The target is the bacterial redox-sensing transcriptional repressor Rex.

Target sequence: MKPAVPKVTVQRLPVYLRCLESLPPGQSRVSSDELAALAGVTSAKVRKDLSYLGSYGVRGVGYEVEHLKFQIGLELGLERDWSVVIVGIGNLGSALASYAGFIERRFRIVGLFDRDPRKYGMQVGDLIVEPMERLRAVVVEREALIGMITTPASAAQSVAQELADAGIRSILNFAPGVIQSPEGVDLRRVDLSTELQVLSFYLRRNGG

Starting minibinder sequence: QSQAELLEELTRAWEEFLRDGSREVLIELAKEFLQGIPDEQSEYDVDIVRFILDIASASDKENFNQ

The two are predicted to dock like this:
């Protein structure tokens, strides 16, 4: 688990959110300098605060506004729909696409993608599997915020980059192994086999 | 069967699910493991097993066919 966000950082988040909401509707990016000026703080403080949320700017480009709003809203407990795309529709990806618990938590799966042409058009729940060439269009049209990677290990790095290139700044990587996070992306590894092994280790040490 | 041994079997069942989609043993093991842990907070973080149970149980076909 990530460390808790400092209380002083949490206190500044509503100010950042208001500033982001004040930007022109067509502005998709904001620099730390611009956000700092609007919020009345230093750009270094903005960058440090946002790093606790896993939101990292891209040097010379800044932050994705909608992704930043998402991260801040999540930390503040604000209810909103969070659109998710899943790449890699095997056993895990299909199960995640069908998981009703996401809707209860206001996560909505809006796109399913795979590189295997044999899967195109396959129906999973109310969605069909689409080719990766459609990824950018779906991310933009359906305002996807989160990407889930459920591919084999060999594909995970390139898929993470494709998600980042499409505008995704929050990735949950379920593929085994370690990959490098694309620039400006909060990538979290979800390796359930390893987490189960760690839990088993602690149970053995505690006689359990 | 100790809880640690049960969890090792659960880990293997999870890997089988990833490989071929087999979920029945995975569901059974996850339920058995969770029943062996008190509802009050234990010193172990078992949320991952609850998540795995939810994921393995996620199936419109299974839910609708029952």
């Amino acid at each position: 688990m990530k460390p808790a966000v400092p209380k002083v950082t949490v206190q500044r988040l509503p100010v950042y959110l208001r500033c982001l909401e004040s930007l022109p509707p067509g502005q998709s990016r904001v620099s730390s300098d611009e956000l700092a000026a609007l919020a009345g703080v230093t750009s270094a403080k903005v960058r440090k605060d946002l790093s606790y949320l896993g939101s990292y700017g891209v040097r010379g480009v800044g932050y994705e506004v909608e992704h930043l709003k998402f991260q801040i809203g999540l930390e503040l407990g604000l209810e909103r729909d969070w659109s998710v795309v899943i790449v890699g529709i095997g056993n895990l990806g299909s199960a995640l696409a069908s998981y009703a618990g996401f809707i209860e938590r206001r996560f909505r799966i809006v796109g399913l993608f795979d590189r295997d042409p044999r899967k195109y058009g396959m129906q999973v729940g109310d969605l069909i599997v689409e080719p990766m060439e459609r990824l950018r269009a779906v991310v933009v049209e359906r305002e996807a915020l989160i990407g889930m990677i459920t591919t084999p290990a060999s594909a995970a790095q390139s898929v993470a980059q494709e998600l980042a290139d499409a505008g995704i700044r929050s990735i949950l990587n379920f593929a085994p192994g370690v990959i490098q996070s694309p620039e400006g992306v909060d990538l979290r590894r979800v390796d359930l086999s390893t987490e189960l092994q760690v839990l088993s280790f602690y149970l053995r040490r505690n006689g359990g | 069967q100790s809880q640690a041994e049960l969890l090792e079997e659960l880990t293997r069942a999870w890997e089988e699910f990833l490989r071929d989609g087999s979920r029945e043993v995975l569901i059974e093991l996850a339920k058995e493991f969770l029943q062996g842990i008190p509802d009050e907070q234990s010193e172990y973080d078992v949320d991952i097993v609850r998540f795995i149970l939810d994921i393995a149980s996620a199936s419109d076909k299974e839910n609708f066919n029952q």

All structures and binding effects described here are computed predictions rather than measurements.

Problem: The starting minibinder is the initial working design. What happens when it receives F17W in helix 1, F33Y in helix 2 and D45L in helix 3?

Solution: The predicted effect is neutral, and the working design stays. The binder's Trp17 keeps the contact and backbone hydrogen bond that Phe17 makes with the target's Asn91, and its larger ring also reaches Leu92 and Ala95. (Throughout, residues numbered 91 and above belong to Rex, and lower numbers to the binder.) Leu45 meets Leu199 more fully than Asp45 does, but Tyr33 gives up Phe33's hold on Leu199 and only grazes Leu203. Gains and losses may cancel.

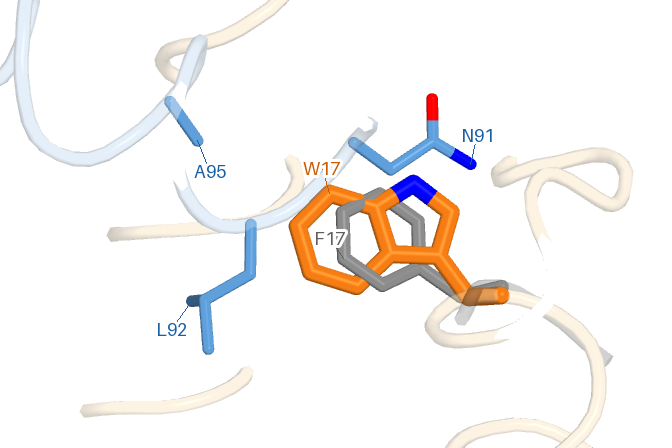
F17W beside the target's Asn91, Leu92 and Ala95, with the old side chain gray, the new one orange and target residues blue. Each close-up shows one of several predicted models, with close polar atoms joined by dashes; the text counts only contacts that most of the models share.

Problem: How does a mutant with I55Y, in helix 3, fare?

Solution: It is much less likely to bind, by the model, and is set aside. Ile55 rests against the target's Leu96 and Tyr99, whereas the mutant cannot be placed reliably on Rex. A plausible reason is that a site suited to a compact hydrocarbon side chain has no room for a long ring ending in a hydroxyl.

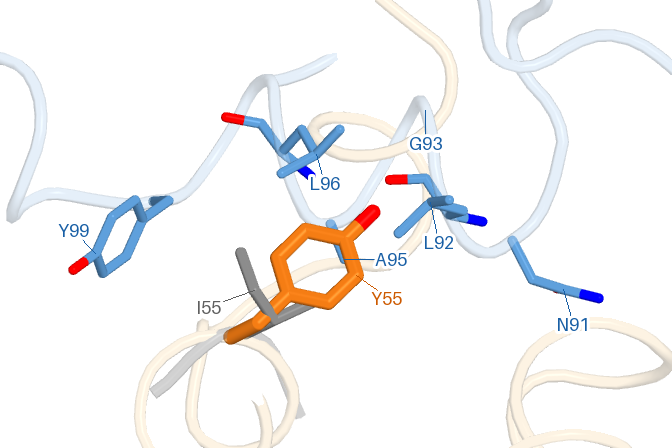
I55Y laid onto the earlier design's pose, near the target's Leu92, Ala95, Leu96 and Tyr99.

Problem: What does D20H do at the end of helix 1?

Solution: The edit is predicted to be tolerated, with no gain, so it is not kept. Aspartate and histidine both merely brush the target's Asn91. At the rim of the interface, trading a negative charge for a ring seems to matter little.

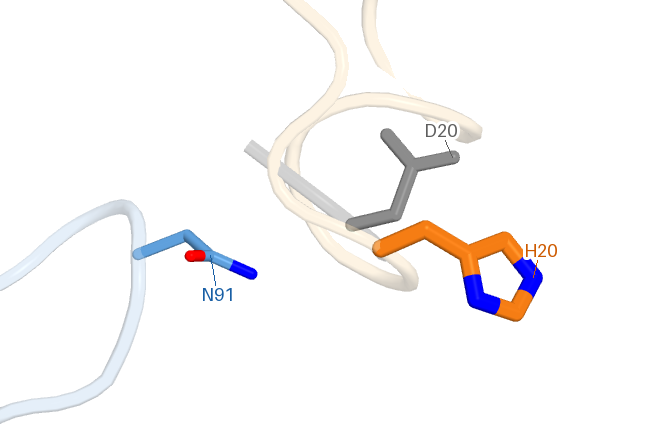
D20H beside the target's Asn91.

Problem: L7A shortens a side chain in helix 1. What follows?

Solution: The mutant is a better predicted binder and becomes the working design. Leu7 lies against the target's Leu199 and Ser200, while Ala7 here touches only Ser200. The binder's Thr11 gains contact with Gln197, and Tyr44 leaves Leu199, Tyr202 and Leu203. Lost contacts do not readily explain an improvement, but a small side chain may let helix 1 settle more comfortably against the target helix.

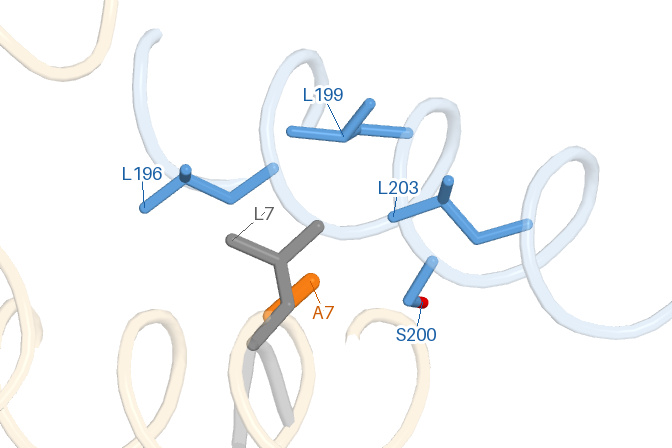
L7A near the target's Leu196, Leu199, Ser200 and Leu203.

Problem: What is the result of combining D20T in helix 1 with I48L and I52V in helix 3?

Solution: The predicted effect is positive, and all three edits enter the working design. Ile48 touches the target's Leu192 and Glu195, whereas Leu48 touches Glu195 and Leu196. The smaller Val52 keeps Ile52's contact with Leu196, and position 20 still just skims Asn91. Hydrogen bonds appear from the binder's Thr11 to the Leu196 backbone and from Trp14 to Ser193. Reshaped hydrocarbon side chains may fit better around Leu196, though no edit can be credited alone.

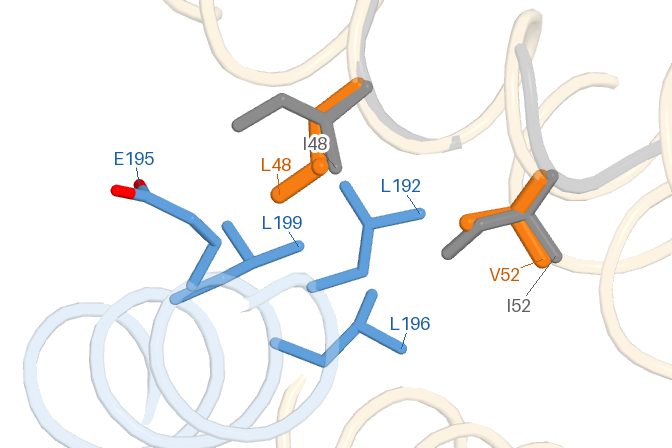
I48L and I52V near the target's Leu192, Glu195, Leu196 and Leu199, with the old binder laid onto the new pose.

Problem: How does F51A, in helix 3, affect the design?

Solution: This mutant is expected to be a weaker binder and is dropped. The ring of Phe51 spans the target's Tyr99 and Leu192, while alanine makes no lasting contact with Rex. The edit probably leaves a gap between these hydrophobic neighbours.

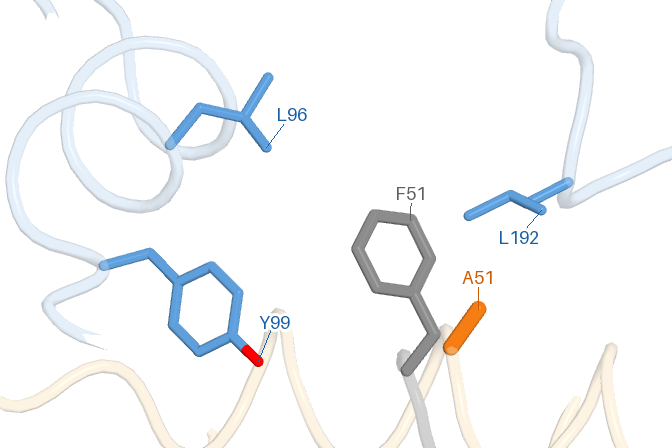
F51A near the target's Leu96, Tyr99 and Leu192.

Problem: What comes of L18F in helix 1, E43D in a loop and F51Q in helix 3 together?

Solution: The combination is predicted to be severely damaging and is discarded. In the working design, Leu18 touches the target's Leu92 and hydrogen-bonds through its backbone to Asn91, Phe51 meets Tyr99 and Leu192, and Glu43 has no persistent partner on Rex. The mutant has no dependable bound arrangement to inspect. Replacing Phe51 with polar glutamine is a reasonable suspect, given the alanine result, but the added bulk at position 18 could also contribute.

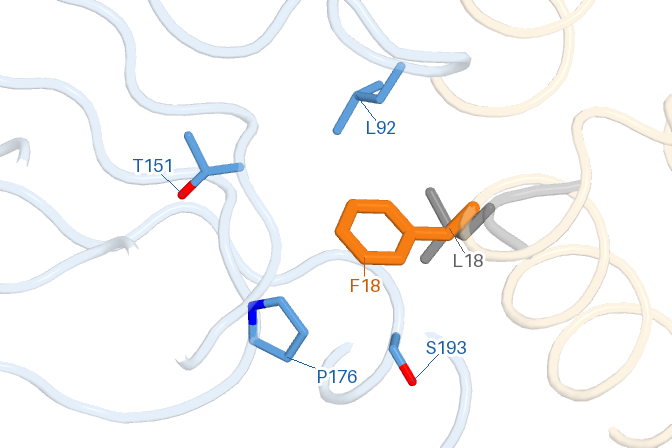
L18F near the target's Leu92, Thr151, Pro176 and Ser193.

Problem: D45G removes a side chain from helix 3. How does the mutant compare?

Solution: It is expected to be a stronger binder and takes over as the working design. Asp45 now sits against the target's Leu199, which glycine hardly reaches, and the binder's Leu48 gains contact with that leucine instead. Exchanging a charged neighbour for a hydrophobic one plausibly suits Leu199. The gain comes despite the loss of the hydrogen bonds from Thr11 to Leu196 and from Trp14 to Ser193, suggesting that neither is essential.

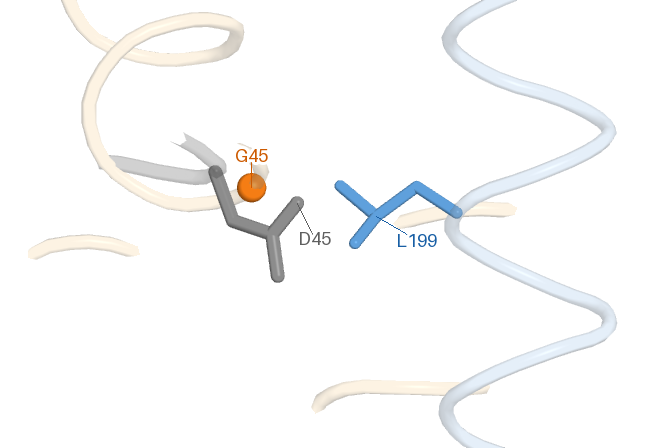
D45G beside the target's Leu199.

Problem: What does A58E do in the loop after helix 3?

Solution: It gives a poorer predicted binder and is not adopted. Ala58 nestles against the target's Ser98 and Tyr99. Glutamate trades those contacts for a hydrogen bond to the backbone of Ala100, which apparently does not repay the loss of a close, nonpolar fit.

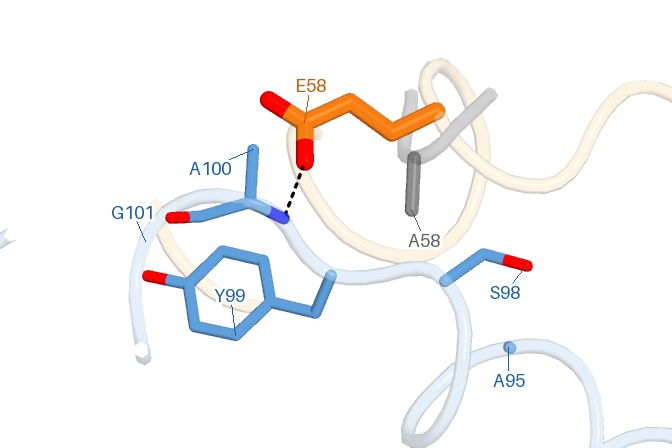
A58E near the target's Ser98, Tyr99, Ala100 and Gly101.

Problem: How does helix 1 respond to A4K, A7V and L18F together?

Solution: The predicted effect is strongly negative, so the working design stands. Ala4 touches the target's Leu203 and Arg204, but Lys4 shifts to Ser200 and bonds to its backbone. Val7 adds Leu196 and Leu203 to Ala7's current partners, Leu199 and Ser200. Phe18 retains Leu18's contacts and adds Pro176. Meanwhile, the binder's Glu8 loses its salt bridge to Arg204, and Phe33 leaves Leu199 and Leu203. Larger side chains may push the binder out of its seat, although the blame cannot be divided among the edits.

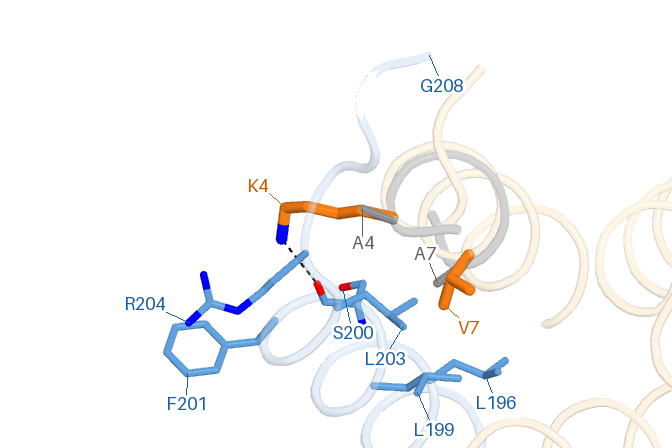
A7V and A4K near the target's Leu196, Leu199, Ser200, Leu203 and Arg204.

Problem: What is the effect of E62I, in the binder's C-terminal loop?

Solution: The mutant is about as likely to bind, by the model, and is not carried forward. Neither glutamate nor isoleucine stays in contact with Rex, so the new hydrophobic surface seems to have nothing to cover.

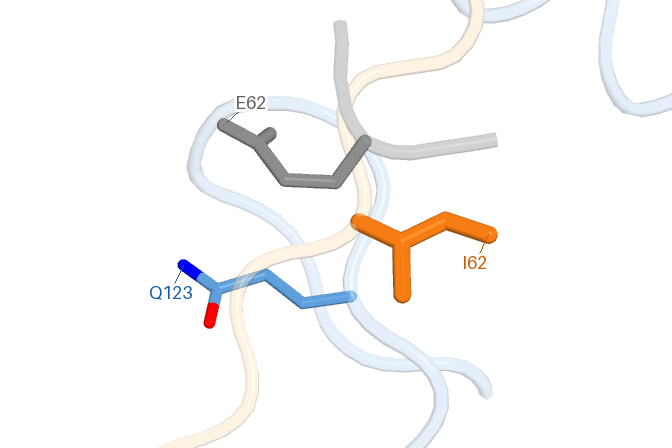
E62I near the target's Gln123, with the old binder laid onto the new pose.

Problem: How does T11A, midway along helix 1, turn out?

Solution: It is predicted to be tolerated without benefit, and threonine stays. Thr11 only brushes the target's Ser193, Leu196 and Gln197, while Ala11 sits against Leu196. The binder's Leu10 also gains Leu196, but Trp14 loses it and Leu48 loses Leu199. The contacts appear to be redistributed rather than improved.

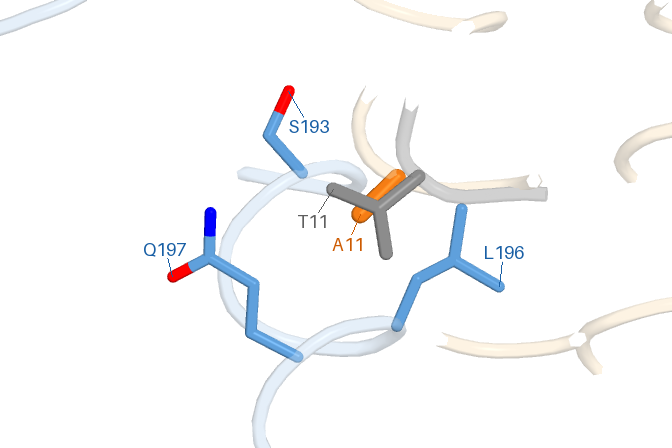
T11A near the target's Ser193, Leu196 and Gln197.

Problem: What happens with E8R and R19S in helix 1, plus L48Q in helix 3?

Solution: The mutant is a far poorer predicted binder and is set aside. Glu8's salt bridge with the target's Arg204 gives way to two positive charges close together. Gln48 keeps Leu48's contact with Glu195 but not with Leu196 or Leu199, and the binder's Val52 also loses Leu196. Position 19 is only faintly in touch with Asn91 either way. Charge repulsion and a polar group beside the leucines are both plausible causes, but they are not tested separately.

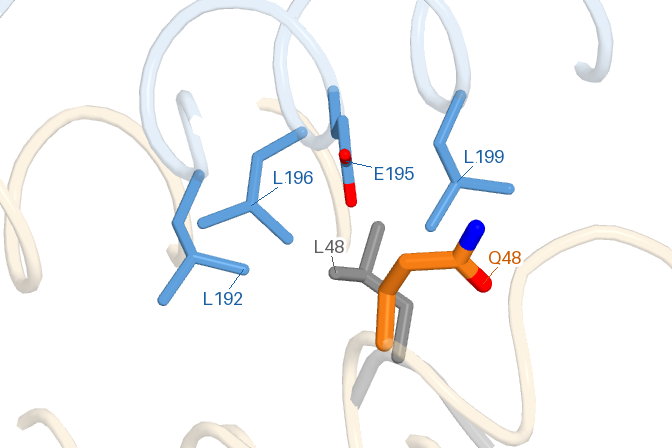
L48Q near the target's Leu192, Glu195, Leu196 and Leu199.

Problem: What does L18S do in helix 1?

Solution: The edit is predicted to be damaging, and leucine is retained. Serine preserves the backbone hydrogen bond to the target's Asn91 but loses the side-chain contact with Leu92, and the binder's Phe17 loses its packing against Asn91. A new hydrogen bond from Glu15 to Ser193 evidently does not compensate, which suggests that covering Leu92 matters.

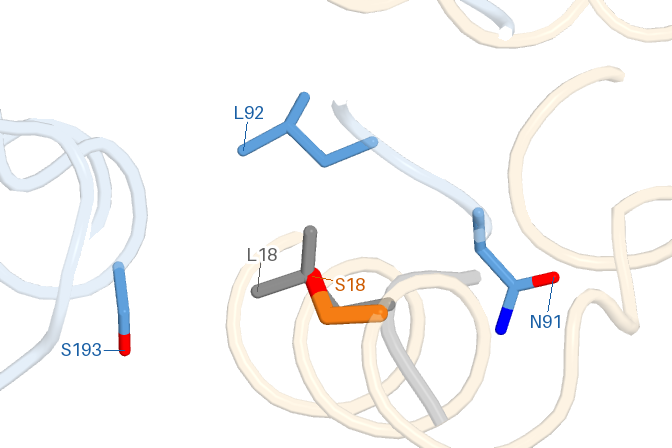
L18S near the target's Asn91, Leu92 and Ser193.

Problem: How does Y44R, in helix 3, compare with the working design?

Solution: The predicted effect is neutral, so tyrosine stays. Tyr44 hydrogen-bonds to the target's Glu195. Arginine could in principle pair with that acid, yet it forms no stable contact with Rex. The original hydrogen bond therefore seems to contribute little.

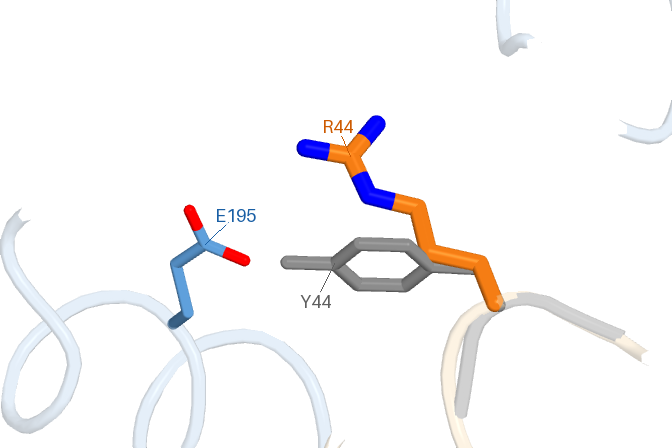
Y44R near the target's Glu195, with the old binder laid onto the new pose.

The best design overall carries L7A, D20T, D45G, I48L and I52V. It is a much better predicted binder than the starting design, and its interface is modelled with confidence.

Final sequence: QSQAELAEELTRAWEEFLRTGSREVLIELAKEFLQGIPDEQSEYGVDLVRFVLDIASASDKENFNQ

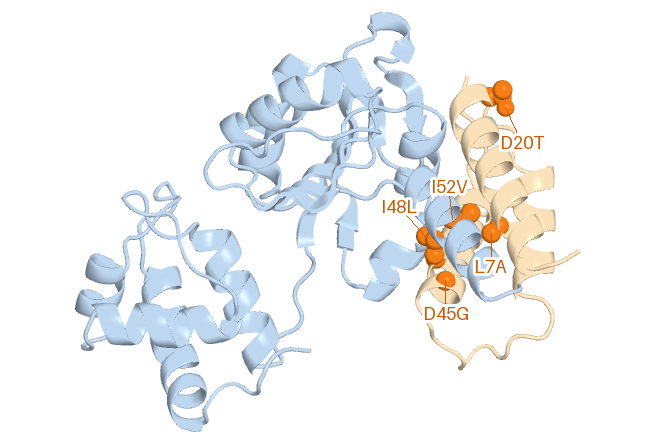
The final complex, with the target pale blue, the binder pale orange and the side chains that differ from the start as orange spheres.

Against Rex, the predictions favor close hydrophobic coverage of two neighbouring regions: Leu92, Leu96 and Tyr99, and the helix bearing Leu192, Leu196, Leu199 and Leu203. The binder's Trp14 and Phe51 bridge these regions with aromatic rings. Leu18 covers Leu92, the compact Ile55 fits beside Leu96 and Tyr99, and Leu48, Val52 and Phe33 lie along the leucine-rich helix. Small side chains are preferred at binder positions 7, 45 and 58. The modelled interface also keeps an acid at position 8 opposite the target's Arg204, and backbone hydrogen bonds from positions 17 and 18 to Asn91. Binder positions 11, 20, 44 and 62 tolerate the substitutions tried.

The predictions argue against shrinking Phe51, putting serine at position 18, tyrosine at 55 or glutamate at 58. Less certainly, since the evidence comes from combined edits, they disfavor a positive charge at position 8, polar side chains at 48 and 51, and extra bulk at 4 and 18.